# Design review: a nanobody against a putative bacterial acyl carrier protein

An exposed leucine near the start of a helix marks the site on this target, a putative acyl carrier protein from bacteria. Beyond it, the helix presents a mix of aliphatic and hydroxyl-bearing side chains, followed by a lysine and a glutamate.

Target sequence: MNQADIIAKLQTIFDTVLLDPAVLTPATTAKDVPEWDSLTHISLMVTVEKEFSVRFRVGEVENARNVGELADLILKRMKEA

Starting nanobody: EVQLVESGGGLVQPGRSLTLSCAASGFTDSIYGAGWYRQAPGKQRELVAAIIGGSTEYADSVKGRFTISRDNAKNSIYLQMNSLRPEDTALYYCARNRENSGGILLLVWGQGTQVTVSS

Predicted starting complex, target first:
């Protein structure tokens, strides 16, 4: 599973959780997704943890500056599971 | 089934206060977060205030004027709105995280309560 595969699964999660989801690319930031706020962030990240069977450390998701970095973090945590 | 019911909206003069209430029923899951959104005509819905894991957050436009709180015994969340301005006019929605049967963490929304700030 590579970064592109992870982003495709993230797109499915965003489509499920958000009402009007944006198309995700590696460069997509939270500013590019208007519905991505603090409360929806919780929904997205808990769902991501479940769908990929990973657990994020405190604060580490917030260090990802875009969807590409988030996908890389997910890949890293999947290798540790 | 699960339900969120907002109340406390109305027409008030600038500078006055309102308290919005959101009563939750039917939820059996652990609460992750809850908050208040607002949507003015022609604008995107925006998160105004949230309480997440005991911490509170506010939109910059309402900091110092609005306060979110939660009463777990009453299954309710509140929005105290002080020093109201015409630009606070909007439909205010309560929202709460809820885990569905498939393990997806979604938002449940109330019907909204209208707040109108006008002379």
């Amino acid at each position: 599973m590579n970064q592109a595969d992870i982003i495709a699964k993230l797109q499915t999660i965003f489509d499920t959780v958000l009402l009007d989801p944006a198309v995700l690319t590696p460069a997509t930031t939270a500013k590019d997704v208007p519905e991505w706020d603090s409360l929806t962030h919780i929904s997205l990240m808990v769902t991501v943890e479940k769908e990929f069977s990973v657990r994020f450390r405190v604060g580490e998701v917030e260090n990802a500056r875009n969807v590409g970095e988030l996908a890389d973090l997910i890949l890293k945590r999947m290798k540790e599971a | 089934e699960v339900q969120l019911v907002e109340s406390g909206g109305g027409l008030v003069q600038p500078g006055r206060s309102l308290t919005l209430s959101c009563a939750a029923s039917g939820f059996t899951d652990s609460i992750y977060g809850a908050g208040w959104y607002r949507q003015a005509p022609g604008k995107q819905r925006e998160l105004v205030a949230a309480i997440i894991g005991g911490s509170t957050e506010y939109a910059d436009s309402v900091k110092g004027r609005f306060t979110i709180s939660r009463d777990n015994a009453k299954n309710s969340i509140y929005l105290q709105m002080n020093s109201l301005r015409p630009e606070d006019t909007a439909l205010y929605y309560c929202a709460r995280n809820r885990e569905n049967s498939g393990g997806i963490l979604l938002l449940v929304w109330g019907q909204g309560t209208q707040v109108t700030v006008s002379s």

Every structure and binding outcome described here is a computational prediction, not a measurement. Numbering is sequential along each chain and follows no antibody scheme.

At the start, the binder's Y37, I52 and L107 surround that leucine, target L39, while CDR3 follows the helix from target I42 to K50. Each mutant changes the incumbent, the best binder so far.

## 1. Positions 33, 105 and 106

The changes are G to A at position 33, L to I at 105 and L to Q at 106. G33 in CDR1 grazes target L39. In CDR3, L105 lies against target I42, S43 and V46, its backbone hydrogen-bonding to S43 and T47, while L106 covers target T16 and V17.

Following these changes, the predicted complex is less stable, and the starting design stays. No reliable pose emerges, so the contacts cannot show which change is responsible.

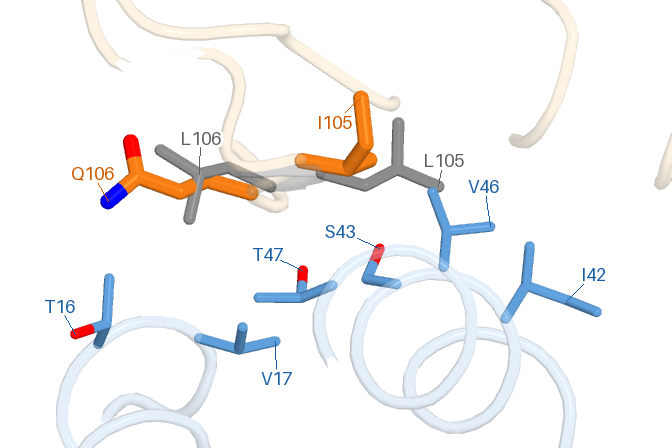
L to I at 105 and L to Q at 106 near target T16, V17, I42 and V46, with old side chains gray, new ones orange and target residues blue. The close-ups each come from a single predicted structure, whose polar contacts are dashed; the text goes by what most predictions agree on, which may be fewer bonds.

## 2. Position 97

The change is N to H at position 97 in CDR3, where asparagine hydrogen-bonds to target S43.

Predicted recognition of the target is better, and this mutant becomes the incumbent. Histidine keeps that bond, adds one to the backbone of target L39, and rests against L39 and I42. A ring that both packs and hydrogen-bonds probably suits this mixed surface, outweighing losses elsewhere, including the salt bridge from binder R45 to target E35.

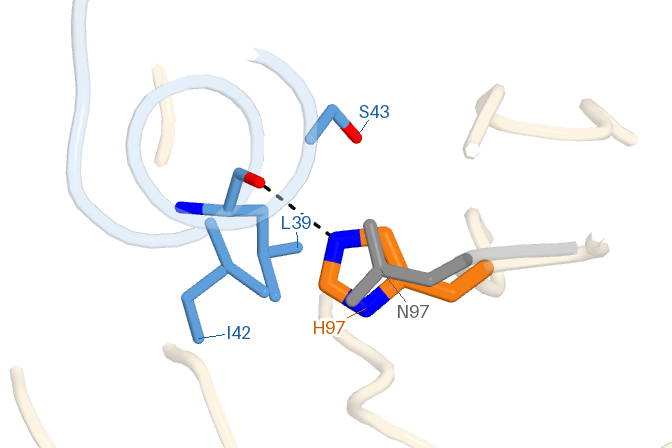
N to H at 97, with target L39, I42 and S43.

## 3. Positions 104, 105 and 107

This mutant combines I to L at position 104, L to T at 105 and L to I at 107. These CDR3 residues meet target T47, the I42/S43/V46 patch and L39, respectively.

The mutant is dropped, with far worse predicted binding. Binder L104 and I107 gain neighbors, but T105 packs only against target V46, though its backbone bond survives. Threonine may be too short and polar to cover the patch, but its effect is not isolated.

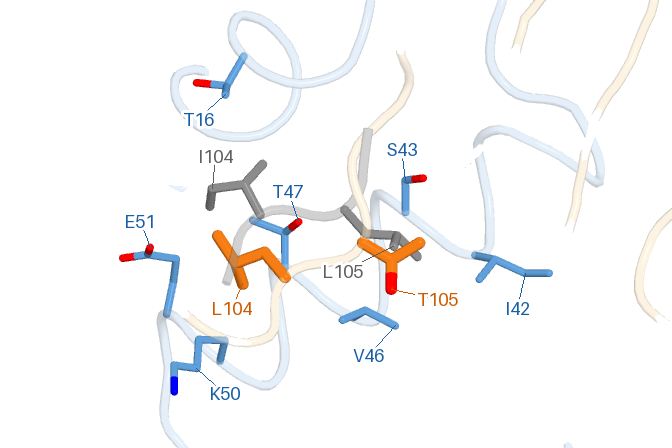
L to T at 105 and I to L at 104, with target I42, V46, T47 and K50.

## 4. Position 52

The change is I to Y at position 52 in CDR2, where isoleucine touches target S38, L39 and I42.

The modelled complex is about equally stable, so the incumbent stays. Tyrosine keeps target S38 and I42 but gives up L39, while the backbone of binder L105 regains its bond to target T47. These shifts may offset one another.

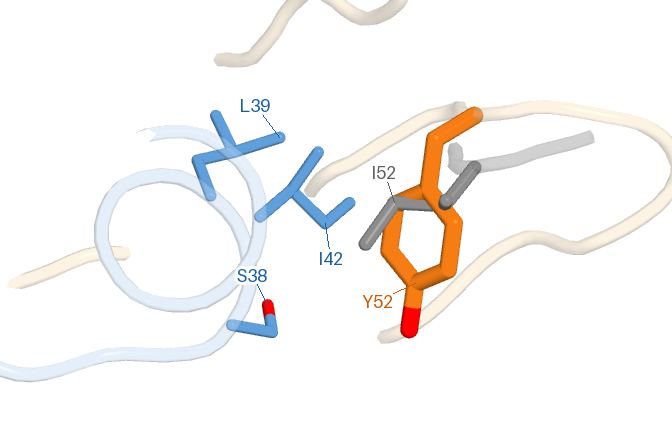
I to Y at 52, beside target S38, L39 and I42.

## 5. Positions 34 and 97

A to S at position 34 accompanies H to N at 97. The CDR1 alanine only brushes target L39; the histidine engages target L39, I42 and S43.

Predicted recognition is poorer, and neither change is kept. Binder S34 remains marginal. N97 makes the same hydrogen bonds as histidine without the packing, and binder L107 leaves target L39. Together with mutant 2, this suggests that the ring's packing matters.

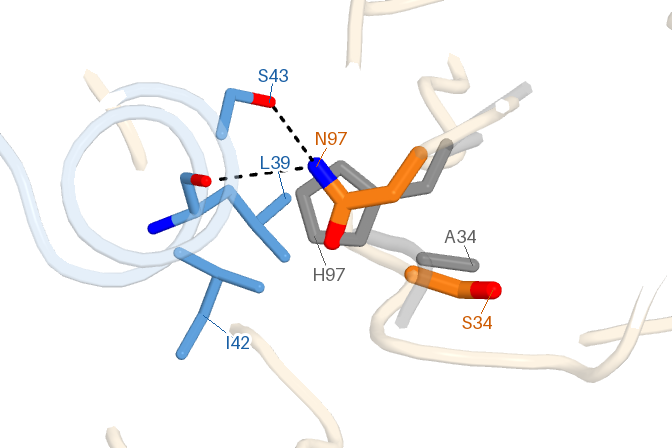
H to N at 97 and A to S at 34, with target L39, I42 and S43.

## 6. Positions 35, 52 and 103

The changes are G to R at position 35, I to E at 52 and G to S at 103. Binder G35 and G103 lightly touch target L39 and K50, respectively; the isoleucine meets target S38, L39 and I42.

This mutant is discarded, as it is expected to bind far worse. Its placement on the target is uncertain. New charges beside hydrophobic target L39 are a plausible cause, as is crowding by arginine.

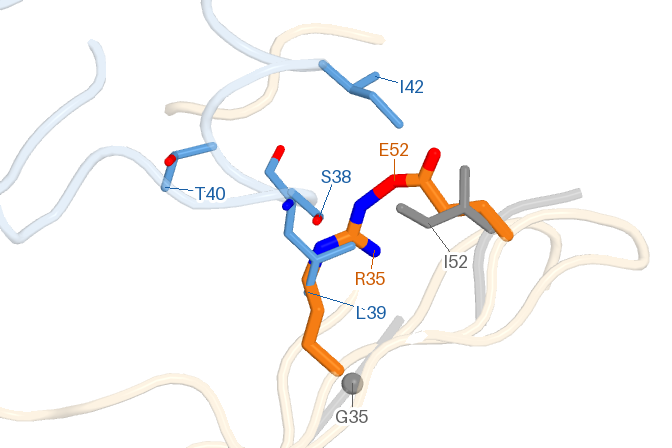
I to E at 52 and G to R at 35, overlaid on the incumbent's pose beside target S38, L39, T40 and I42.

## 7. Positions 52 and 105

I to L at position 52 comes with L to Y at 105. Both original side chains touch target I42, among other helix residues.

With this pair, the computed complex is less stable, and the incumbent stands. Binder L52 retains target S38 and L39, while Y105 retains target V46 and its backbone bond to S43. Neither packs against target I42, which may explain the decline.

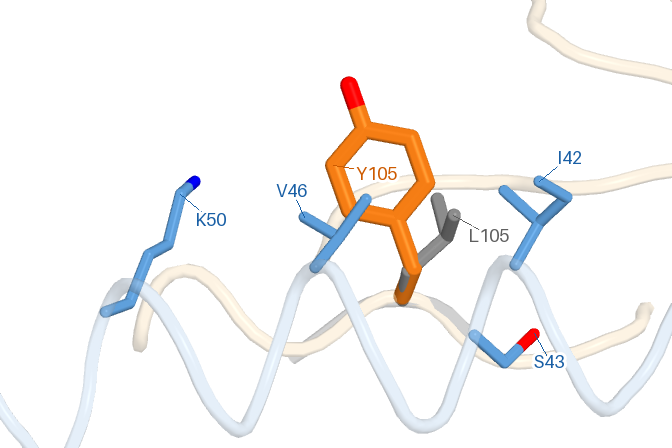
L to Y at 105, with target I42, S43, V46 and K50.

## 8. Position 97

The change is H to A at position 97. Histidine lies against target L39 and I42 and hydrogen-bonds to S43 and the L39 backbone.

Predicted recognition is far poorer, so histidine stays. The mutant has no dependable pose. A methyl group can neither form those bonds nor fill the ring's space, which points to this position as an anchor.

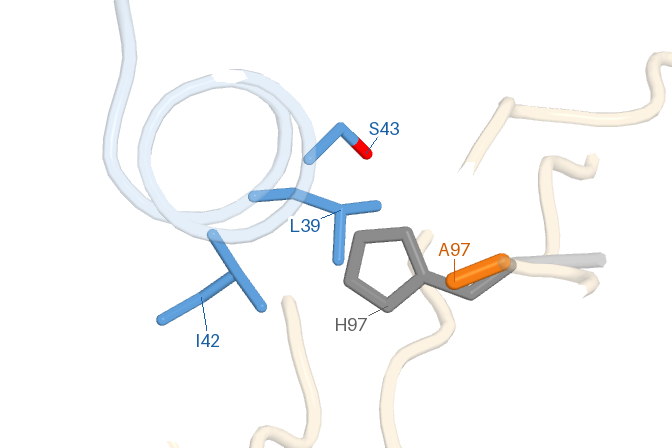
H to A at 97, beside target L39, I42 and S43.

## 9. Positions 35, 99 and 103

This mutant carries G to E at position 35, E to D at 99 and G to D at 103. The glycines skim target L39 and K50, respectively; binder E99 has no persistent partner in this incumbent.

It is dropped for far worse predicted binding, with no trustworthy pose to inspect. As in mutant 6, both glycines are replaced and a charge is introduced near target L39. Lost room, lost flexibility or buried charge could each contribute.

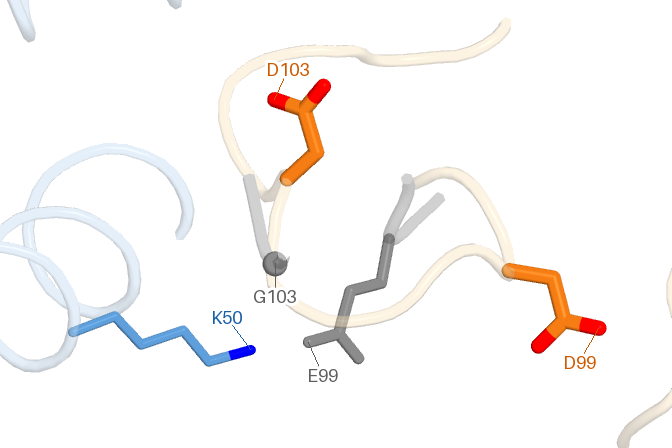
G to D at 103 and E to D at 99, overlaid on the incumbent's pose near target K50.

## 10. Position 105

The change is L to S at position 105, where leucine spans target I42, S43 and V46.

Following this change, the predicted complex is far less stable, and leucine stays. Serine keeps only target V46, and the backbone bond to target S43 disappears. Leucine probably both covers the hydrophobic patch and holds the loop in place for hydrogen bonding.

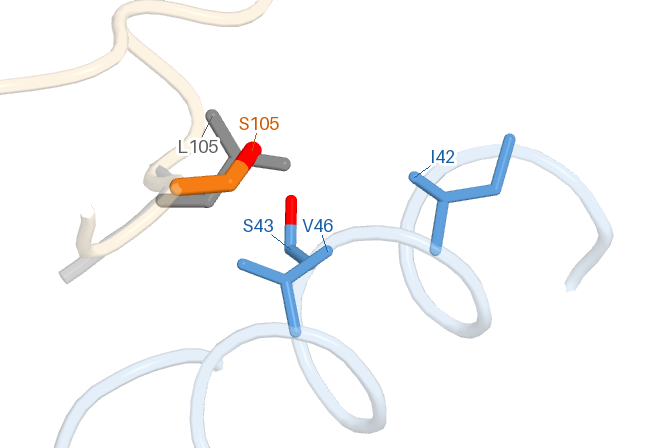
L to S at 105, with target I42, S43 and V46.

## 11. Position 99

The change is E to K at position 99 in CDR3, where glutamate currently makes no lasting target contact.

Predicted recognition is essentially intact, and the incumbent remains. Lysine finds no regular partner either. Tolerance of a charge reversal suggests that the starting design's salt bridge from this position to target K50 is dispensable.

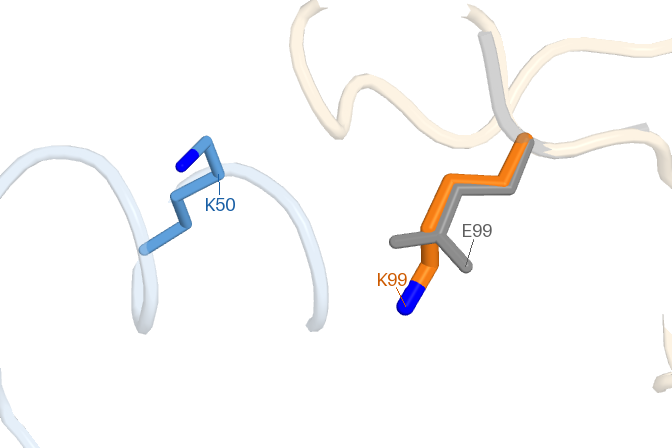
E to K at 99, near target K50.

## 12. Positions 97, 99 and 106

The changes are H to N at position 97, E to L at 99 and L to I at 106. The histidine engages target L39, I42 and S43, the glutamate has no stable partner, and the leucine touches target V17.

The mutant is set aside, with far worse computed binding and no reliable pose. Losing histidine likely contributes, given mutants 2 and 5, but the other changes may add to the cost.

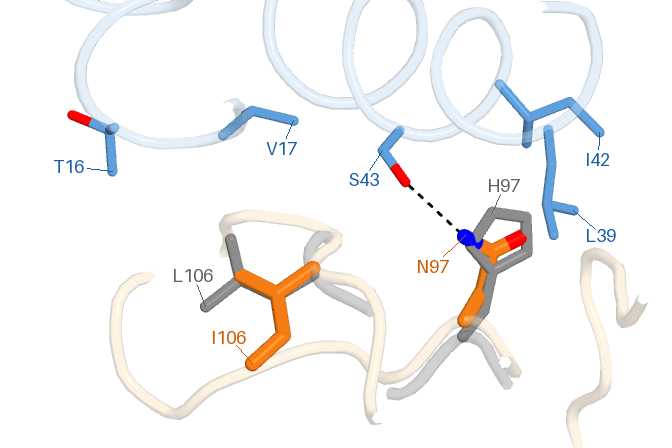
H to N at 97 and L to I at 106, with target T16, V17, L39, I42 and S43.

## 13. Positions 30, 52 and 104

S to D at position 30 joins I to Y at 52 and I to T at 104. S30 in CDR1 has no consistent contact, binder I52 meets target S38, L39 and I42, and binder I104 touches target T47.

After these changes, the modelled complex is more stable, and all three carry forward. Binder D30 remains unengaged, Y52 rests on target I42, and T104 keeps target T47, to which the binder's L105 backbone bonds again. That bond also returns in mutant 4 without benefit, so the contacts do not clearly explain the gain.

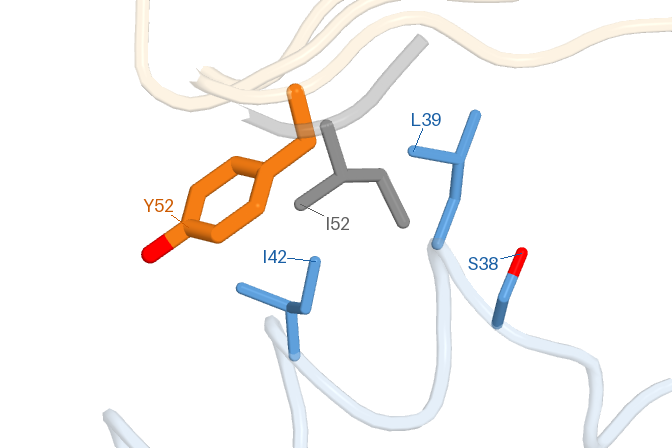
I to Y at 52, with target S38, L39 and I42.

## 14. Positions 97 and 104

H to R at position 97 is paired with T to I at 104. The histidine sits among target L39, I42 and S43; the threonine touches target T47.

Predicted recognition is far poorer, and the incumbent holds. No convincing pose results. Since earlier incumbents accommodate isoleucine at 104, the likelier cause is arginine, long and charged in a largely hydrophobic spot.

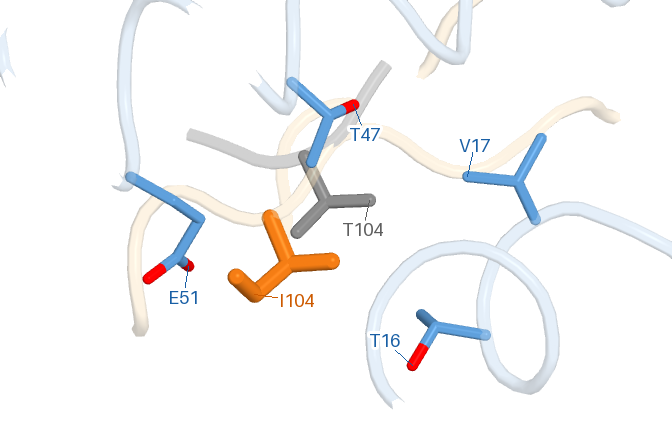
T to I at 104, with target T16, V17, T47 and E51.

## 15. Position 98

The change is R to Y at position 98, a CDR3 residue without sustained target contact.

The mutant brings no clear gain or loss in predicted binding and is not adopted. Tyrosine also stays unengaged, suggesting that this side chain contributes little despite adjoining binder H97.

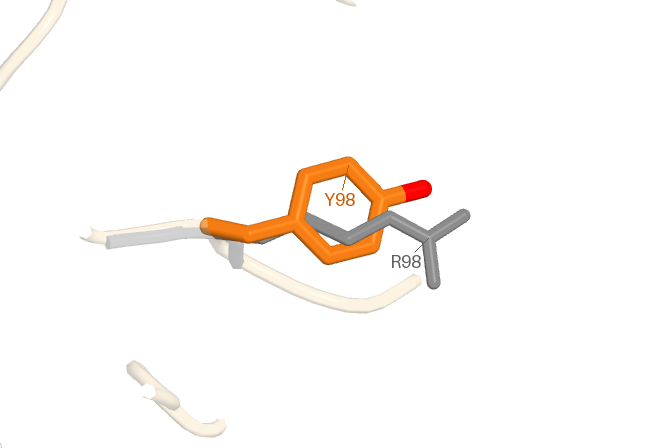
R to Y at 98, with no target residue near enough to draw.

## 16. Positions 34, 105 and 106

The changes are A to F at position 34, L to S at 105 and L to Y at 106. Binder A34 grazes target L39, L105 covers target I42, S43 and V46, and L106 meets target T16 and V17.

With these changes, the predicted complex is far less stable, and none is kept. The pose is unresolved. Serine at 105 could suffice, as mutant 10 shows, so the aromatic changes cannot be judged separately.

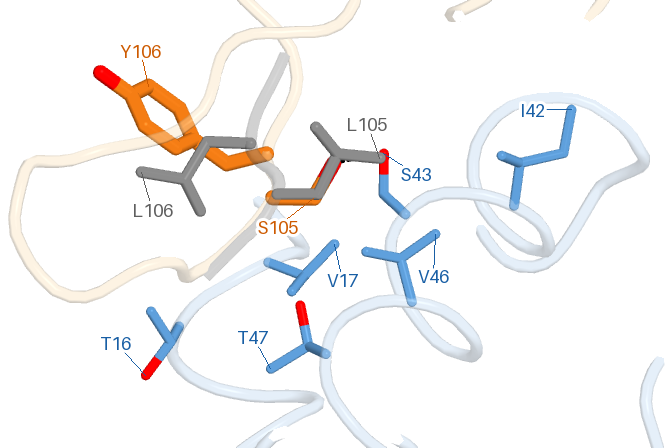
L to S at 105 and L to Y at 106, with target T16, V17, I42, S43 and V46.

## 17. Position 55

The change is S to M at position 55 in CDR2, where serine has no regular target partner.

Computed recognition is about the same, and serine stays. Methionine makes no lasting contact either, probably because it lies too far from the target to bury its hydrophobic surface there.

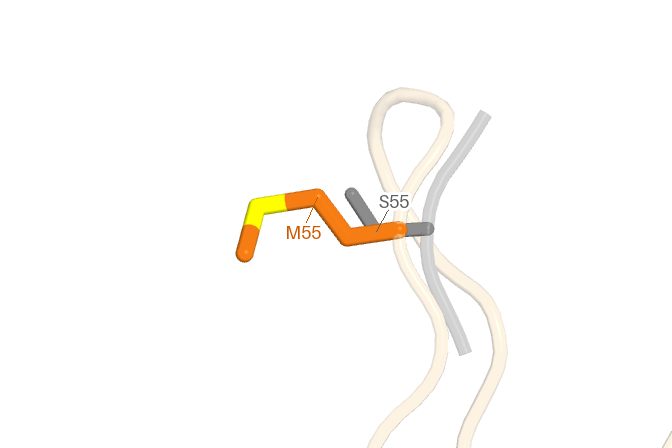
S to M at 55, with no target residue within drawing range.

## 18. Positions 99 and 104

E to L at position 99 accompanies T to H at 104. In this incumbent, the glutamate forms a salt bridge with target K50, and the threonine touches target T47.

This mutant is a keeper, predicted to bind better. Binder H104 packs against target T47 and E51 and hydrogen-bonds to E51. The salt bridge goes, as does the contact between binder L107 and target L39. Histidine's longer reach plausibly outweighs these losses, although neither change is tested alone.

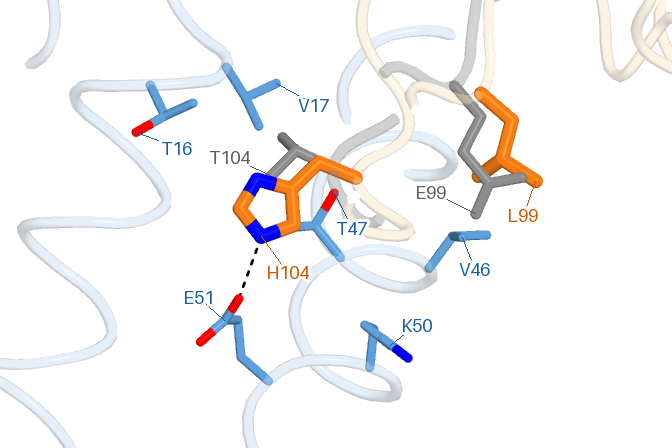
T to H at 104 and E to L at 99, with target T47, K50 and E51.

## What this target wants

Mutant 18 is the best design overall, with a confidently modelled interface and far better predicted binding than the start. It carries S to D at position 30, I to Y at 52, N to H at 97, E to L at 99 and I to H at 104.

Final nanobody: EVQLVESGGGLVQPGRSLTLSCAASGFTDDIYGAGWYRQAPGKQRELVAAIYGGSTEYADSVKGRFTISRDNAKNSIYLQMNSLRPEDTALYYCARHRLNSGGHLLLVWGQGTQVTVSS

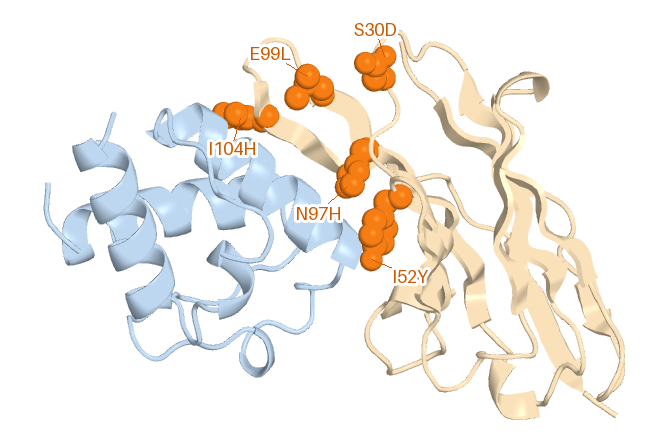
The whole final complex, with the target pale blue, the binder pale orange and side chains that differ from the start as orange spheres.

The predictions most clearly favor histidine at binder position 97, packing and hydrogen-bonding around target L39, I42 and S43, and leucine at 105, covering target I42 and V46. Isoleucine or tyrosine at 52 maintains contact with target I42. With less direct support, they favor histidine at 104 to reach target E51 and leucine at 106 against target T16 and V17.

Binder Y37, L47 and E57 hold the target's D37 to L39 stretch in the final model, but no mutant tests them. Binder positions 55, 98 and 99 appear tolerant.

The predictions disfavor replacing binder H97 or putting a small polar residue at 105. From combined changes only, they also caution against charges near target L39 and against replacing the binder's glycines at 35 and 103. Overall, they favor close, uncharged packing along the target helix, supported by hydrogen bonds to its polar groups.